# Reshaping a minibinder against a flavodoxin-like protein

Our target was a flavodoxin-like domain-containing protein from Bacillota.

Target sequence: MRVLIMHSGEGKIADLAQSLQRSFEKEGSRADLVSAAEGSTPISSAPYDLVCLLSSFSGLFKPKVPVEIDNILKRCTRLEGKKGAAFVPAKLGSTKALRLLMSLMERQGMIVDYFSTLSSPADAQSAAQRLASTAR

Starting binder: SGLTVAEIAEELDLDEEDLRENLRRKSYDREIFLAIVAYKRRLKAAGVSEDEIGDAFDRVLDEAGNDPEKIYAKLEAAVERLLQ

Predicted complex (target, then binder):
Amino acid sequence: MRVLIMHSGEGKIADLAQSLQRSFEKEGSRADLVSAAEGSTPISSAPYDLVCLLSSFSGLFKPKVPVEIDNILKRCTRLEGKKGAAFVPAKLGSTKALRLLMSLMERQGMIVDYFSTLSSPADAQSAAQRLASTAR
Amino acid sequence: SGLTVAEIAEELDLDEEDLRENLRRKSYDREIFLAIVAYKRRLKAAGVSEDEIGDAFDRVLDEAGNDPEKIYAKLEAAVERLLQ
């Protein structure tokens, strides 16, 4: 399986994205990592079987994601019909933040079949195992 | 007051299990959420929209961090502005 992992670029979320990349590679997949905070180069999703989006968020009552998340989704092409997975940190407000992140991906025409919170490398390993087993 | 965690979560439209975890970790204490419920009820009674209330309270928590004195002072100021 070929996986694209996009993330909002902040320290802990970037570390979790790297853990997710390593976890997919342990499962026999190839995973590319892209920071939403870096560059403006167009990204084609066409080579990938799965697109993962990891984002920080702020707010409990009206959660918001960094503007970079909107921007990277616009930079990414061929997302219509693409399988997606959404992730946010585990903290108060994460349920609403996940719904927001999923809705942004779905506006691009993605099929988001997996969503979860992440707080540790073990969470990343569990997610990669489940996503890799579903692809087989 | 007499509100359960489930009642607080329902009132604030928060996930109950996330709220229980927050209280277990002592991130925001229960008294802060009870104050938020009381202020939300006052604002709703005055006709302030859910969106305005949520946006204002999220700004308070973002600006005050986890300092109860700052949270209470900023909540009171935000409520006063919205009721003007």

Every structure, and every rise, fall or tie you will meet here, was computed rather than measured.

## 1. L14S and D18N

We began with two binder residues: Leu14, in a loop against the target's Leu60 and Phe61, and Asp18, on helix 2, which touched its Leu92 and hydrogen-bonded to Thr95. With L14S and D18N, the mutant ranked far lower. No reliable pose emerged. Perhaps serine offered too little hydrophobic surface, though either mutation could have been responsible.

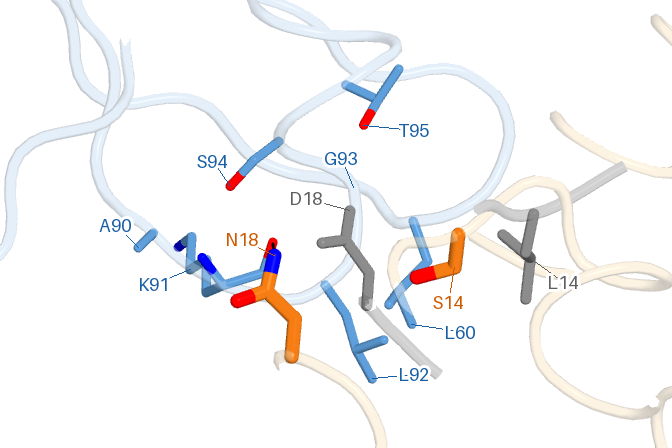
D18N and L14S near the target's Leu60, Leu92 and Thr95, with old side chains gray, new ones orange and target residues blue. These views use one predicted model apiece and draw its polar contacts as dashes; the description keeps to bonds found in a majority of the models.

## 2. D18S and N22F

Next came D18S and N22F, replacing helix 2 residues that both touched the target's Leu92. Computed binding went up, giving us a new running best. Both replacements still met Leu92, now joined by the binder's Leu14 and Leu19, although the hydrogen bond from position 18 to Thr95 disappeared. A more hydrophobic pocket around Leu92 may have outweighed that loss.

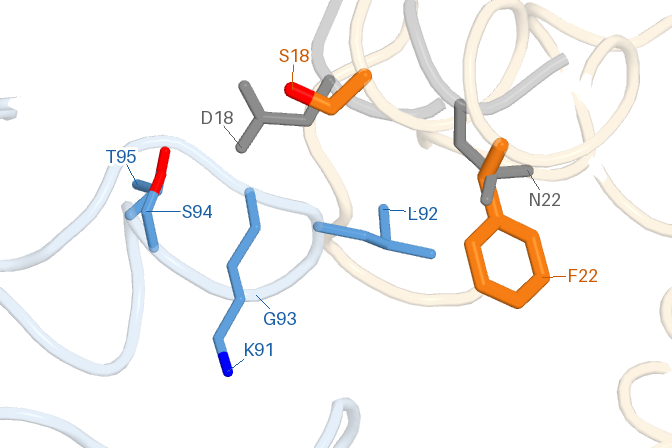
D18S and N22F beside the target's Leu92 and Thr95.

## 3. L12I and D58E

L12I altered a helix 1 residue that touched the target's Phe61 and bonded through its backbone to Lys96. D58E lengthened an aspartate on helix 4 that hydrogen-bonded to the backbone of the target's Leu60, Phe61 and Lys62. This mutant ranked far below the running best, its placement uncertain. Both swaps preserved chemistry, so shape probably mattered.

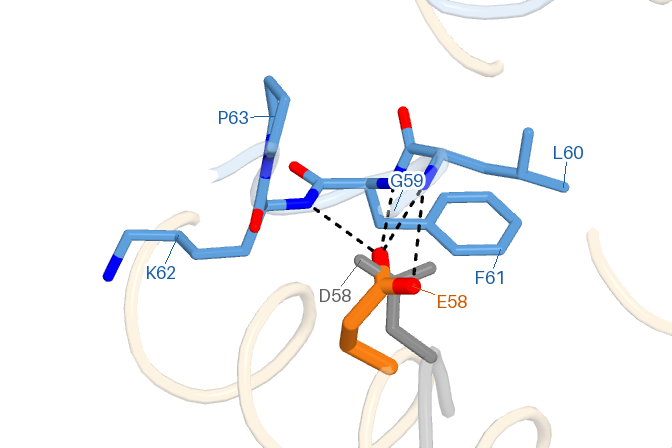
D58E at the target's loop from Gly59 to Pro63.

## 4. S18E

Now take S18E alone, where the serine had simply rested against the target's Leu92. The mutant ranked higher and became the running best. Glutamate added packing on the target's Ser94 and hydrogen bonds to the backbone of Gly93, Ser94 and Thr95, plus the Thr95 side chain. Its long arm apparently brought a carboxylate to the start of a target helix, where exposed backbone NH groups welcome negative charge.

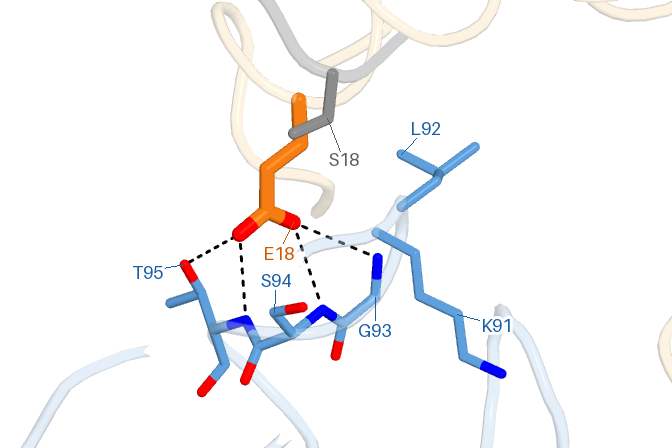
S18E beside the target's Gly93, Ser94 and Thr95.

## 5. D13G and F33E

The binder's loop residue Asp13 lay against the target's Lys96, and Phe33, on helix 3, against Leu92. With D13G and F33E, computed binding fell sharply and no dependable pose remained. Glycine may have loosened the loop, or glutamate may have put charge into a hydrophobic patch.

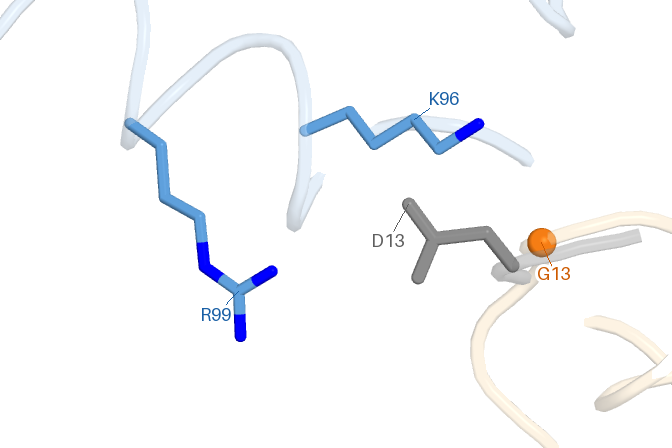
D13G near the target's Lys96 and Arg99.

## 6. E18V and G54I

E18V replaced the glutamate bonded to the target's Gly93 through Thr95, while G54I enlarged a helix 4 glycine that only grazed its Phe61 and Lys62. The result was a far lower rank and no trustworthy pose. Valine's side chain cannot hydrogen-bond, but serine had managed without those bonds, so crowding by isoleucine was also a suspect.

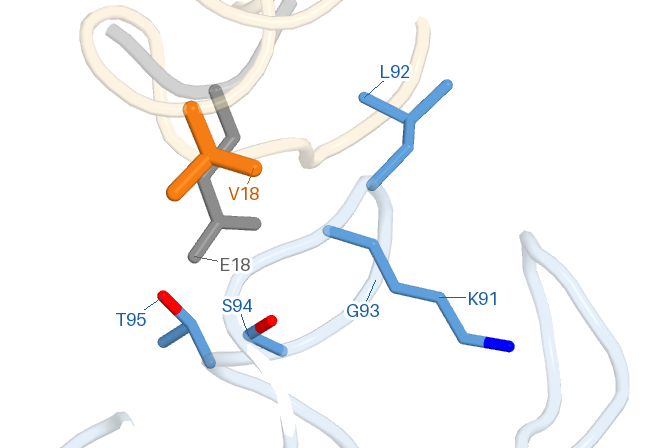
E18V facing the target's Leu92 through Thr95.

## 7. E18D and D58E

What about exchanging the two acids that gripped the target's backbone, through E18D and D58E? Computed binding dropped steeply. Asp18 bonded to the target's Ser94 but lost the backbone hydrogen bonds. Glu58 kept its own, yet no longer packed against the target's Leu60 and Phe61. Each site seemed to prefer a particular reach, though we could not divide the blame.

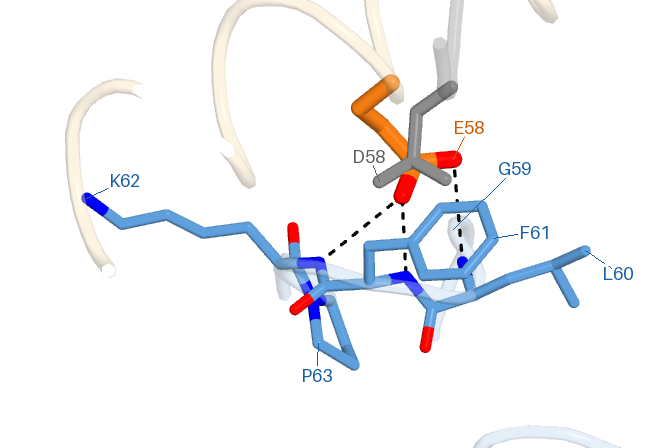
D58E alongside the target's Gly59, Leu60, Phe61 and Lys62.

## 8. I36M

On helix 3, I36M changed a residue that leaned on the target's Phe61. The rank hardly moved, so the running best stayed. Methionine met the same ring, suggesting that either hydrophobic side chain could serve.

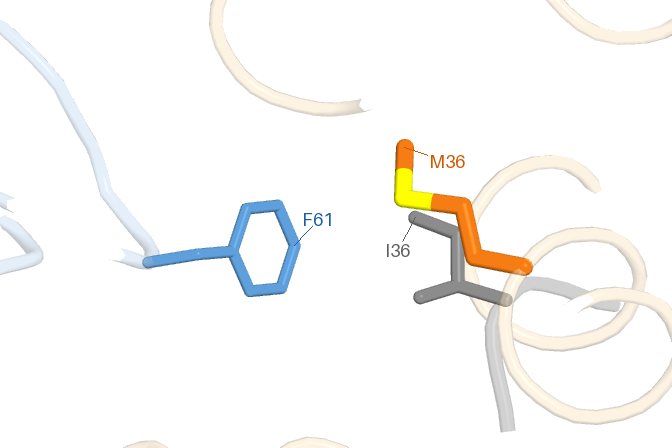
I36M next to the target's Phe61.

## 9. D55M

Asp55, on helix 4, touched the target's Lys62 and formed salt bridges with it and Lys64. After D55M, computed binding was essentially unchanged, and we kept aspartate. Methionine retained the packing but lost the bridges, while the binder's Asp51 paired with Lys62, perhaps compensating.

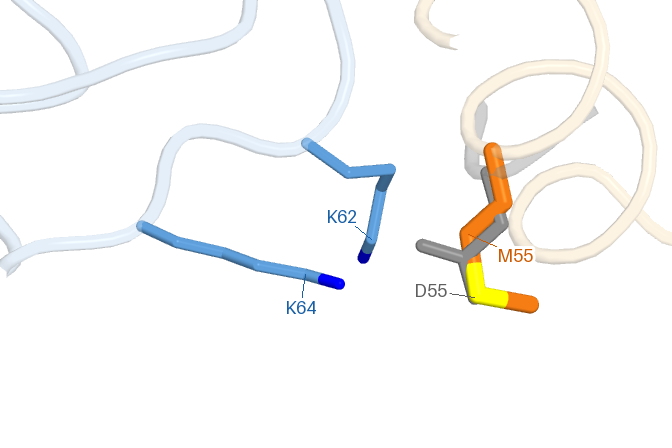
D55M near the target's Lys62 and Lys64.

## 10. D55E

D55E kept the negative charge beside those same target lysines. This mutant also ranked about level and was set aside. Glutamate touched Lys62 without forming either bridge, and again the binder's Asp51 stepped in. The bridges from position 55 looked dispensable.

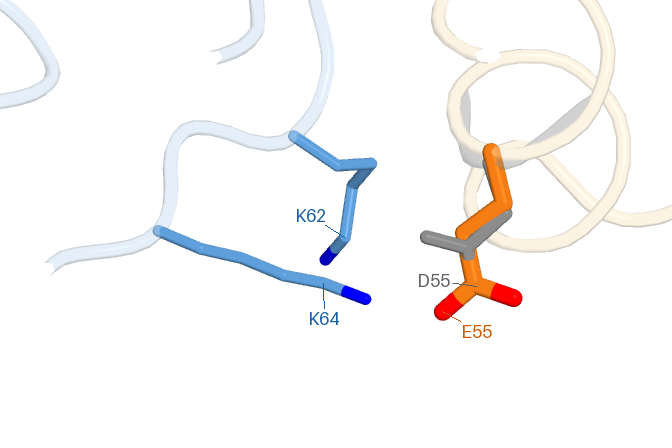
D55E with the target's Lys62 and Lys64.

## 11. F33L and D58E

F33L trimmed the ring that touched the target's Leu92, and D58E again lengthened the acid bonded to its Leu60 through Lys62. The pair ranked far lower, with no convincing pose. D58E had now accompanied different partners into steep declines, which cast suspicion on it without clearing Leu33.

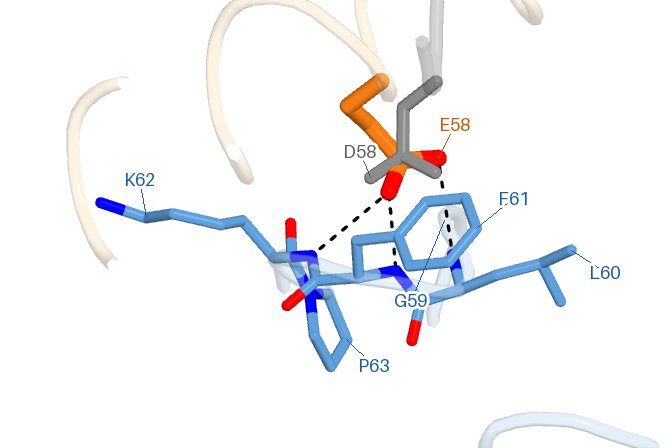
D58E against the target's Leu60, Phe61 and Lys62.

## 12. D62K and Y72R

D62K on helix 4 and Y72R on helix 5 changed binder residues with no lasting target contact. Up went computed binding, and both mutations entered the running best. Neither new residue settled against the target, although the binder's Asp13 regained a salt bridge to its Arg99. The contacts did not clearly explain the gain.

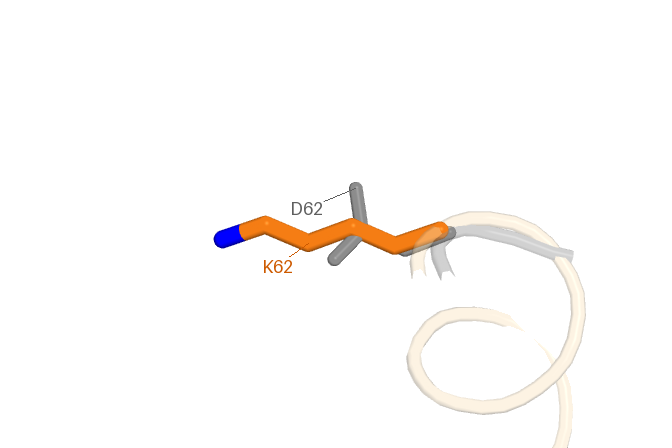
D62K, with no target residue close enough to be drawn.

## 13. L19V and D58N

L19V shortened a helix 2 contact with the target's Leu92, and D58N removed the charge facing its Leu60 through Lys62 backbone. The mutant ranked much lower and could not be placed reliably. Asparagine trades an accepting oxygen for a donating group, plausibly a poor match for backbone NH groups, though valine may also have left a gap.

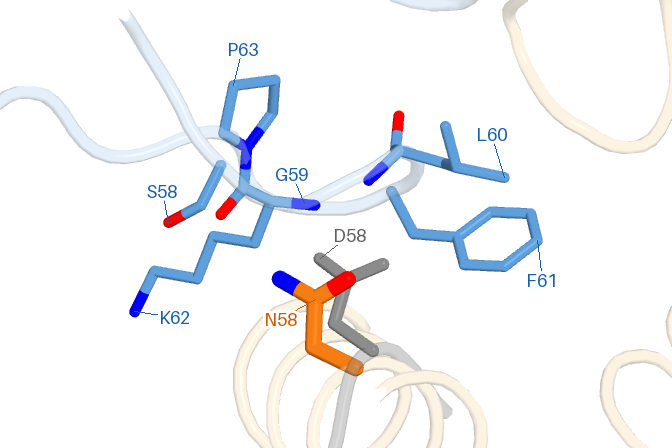
D58N, laid onto the earlier design's pose, near the target's Ser58 through Pro63.

## 14. D13F and D51F

D13F and D51F put rings in place of acids: Asp13 formed salt bridges with the target's Lys96 and Arg99, and Asp51, on helix 4, touched its Lys62. Computed binding went far down. Phe51 still met Lys62, but Phe13 only brushed Lys96, and the binder's Glu18 lost its backbone bonds to the target's Gly93 and Ser94. Losing charge pairing may have shifted that whole edge.

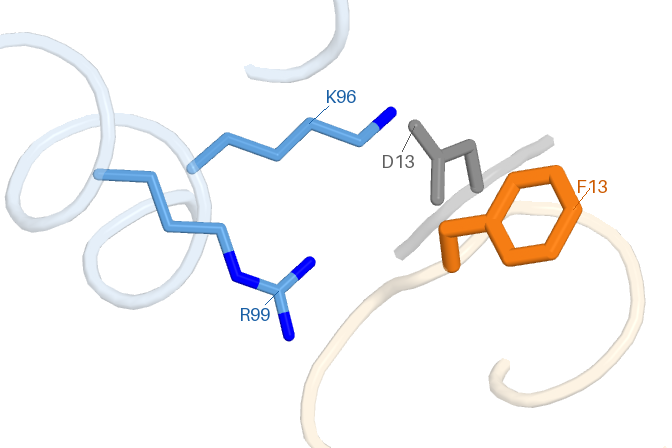
D13F beside the target's Lys96 and Arg99.

## 15. D29F and I36M

Back on helix 3, D29F changed a residue without steady target contact, and I36M revisited the one against the target's Phe61. This mutant ranked higher, becoming the running best. Phe29 made no steady contact either, Met36 stayed on Phe61, and the binder's Leu14 returned to that ring as Phe33 left the target's Leu92. Since I36M alone had been neutral, Phe29 or the combination may have adjusted the binder's packing.

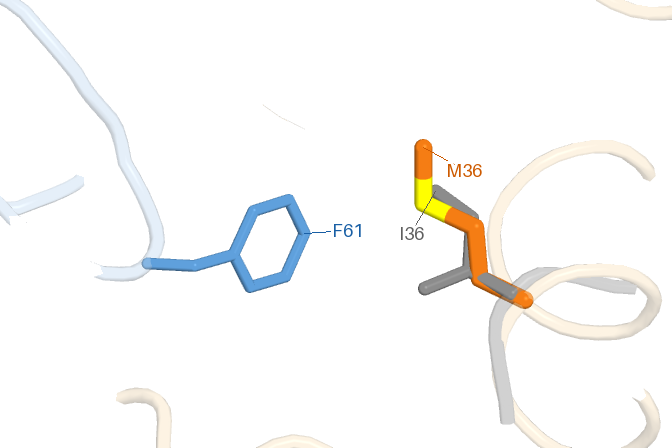
I36M against the target's Phe61.

## 16. L14F and F33D

L14F enlarged the loop residue touching the target's Phe61, and F33D replaced the ring now resting on its Leu60 and Phe61. The mutant fell far below the running best. Phe14 reached the target's Leu60, Phe61 and Leu92, but Asp33 held no steady contact. Losing the ring at 33 was a plausible cost, though Phe14 might also have crowded the site.

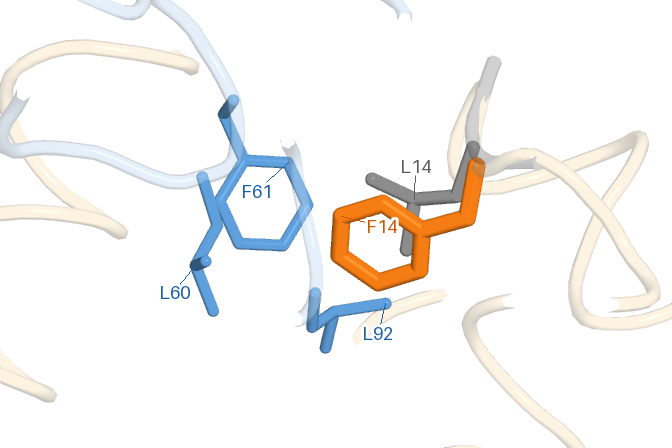
L14F among the target's Leu60, Phe61 and Leu92.

## What this target wants

The overall best was mutant 15, carrying D18E, N22F, D29F, I36M, D62K and Y72R. It ranked far higher than the start, with a confidently predicted interface.

Final binder: SGLTVAEIAEELDLDEEELREFLRRKSYFREIFLAMVAYKRRLKAAGVSEDEIGDAFDRVLKEAGNDPEKIRAKLEAAVERLLQ

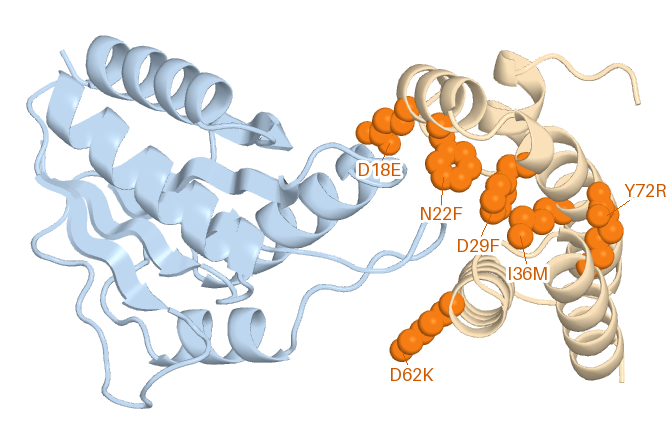
The final complex, with the target pale blue, the binder pale orange and side chains that differ from the start as orange spheres.

So what should you take away? The predictions favored hydrophobic cover for the target's protruding loop residues. The binder's Leu12, Leu14, Phe33, Met36 and Phe57 surrounded Phe61, its Phe33 and Leu61 met Leu60, and its Leu19 and Phe22 covered Leu92.

They also favored acids of the right reach against the target's backbone: glutamate at binder position 18 for Gly93 through Thr95, and aspartate at 58 for Leu60 through Lys62. The binder's Asp13 complemented the target's Lys96. There was more freedom at binder position 36, which took isoleucine or methionine, and at 55, where charge was optional.

The predictions argued against replacing the binder's Asp58 or Asp13, shortening Glu18, putting charge at 33, making 14 polar or adding bulk at 54. Each of those warnings came from paired mutations, so treat them as leads to test singly.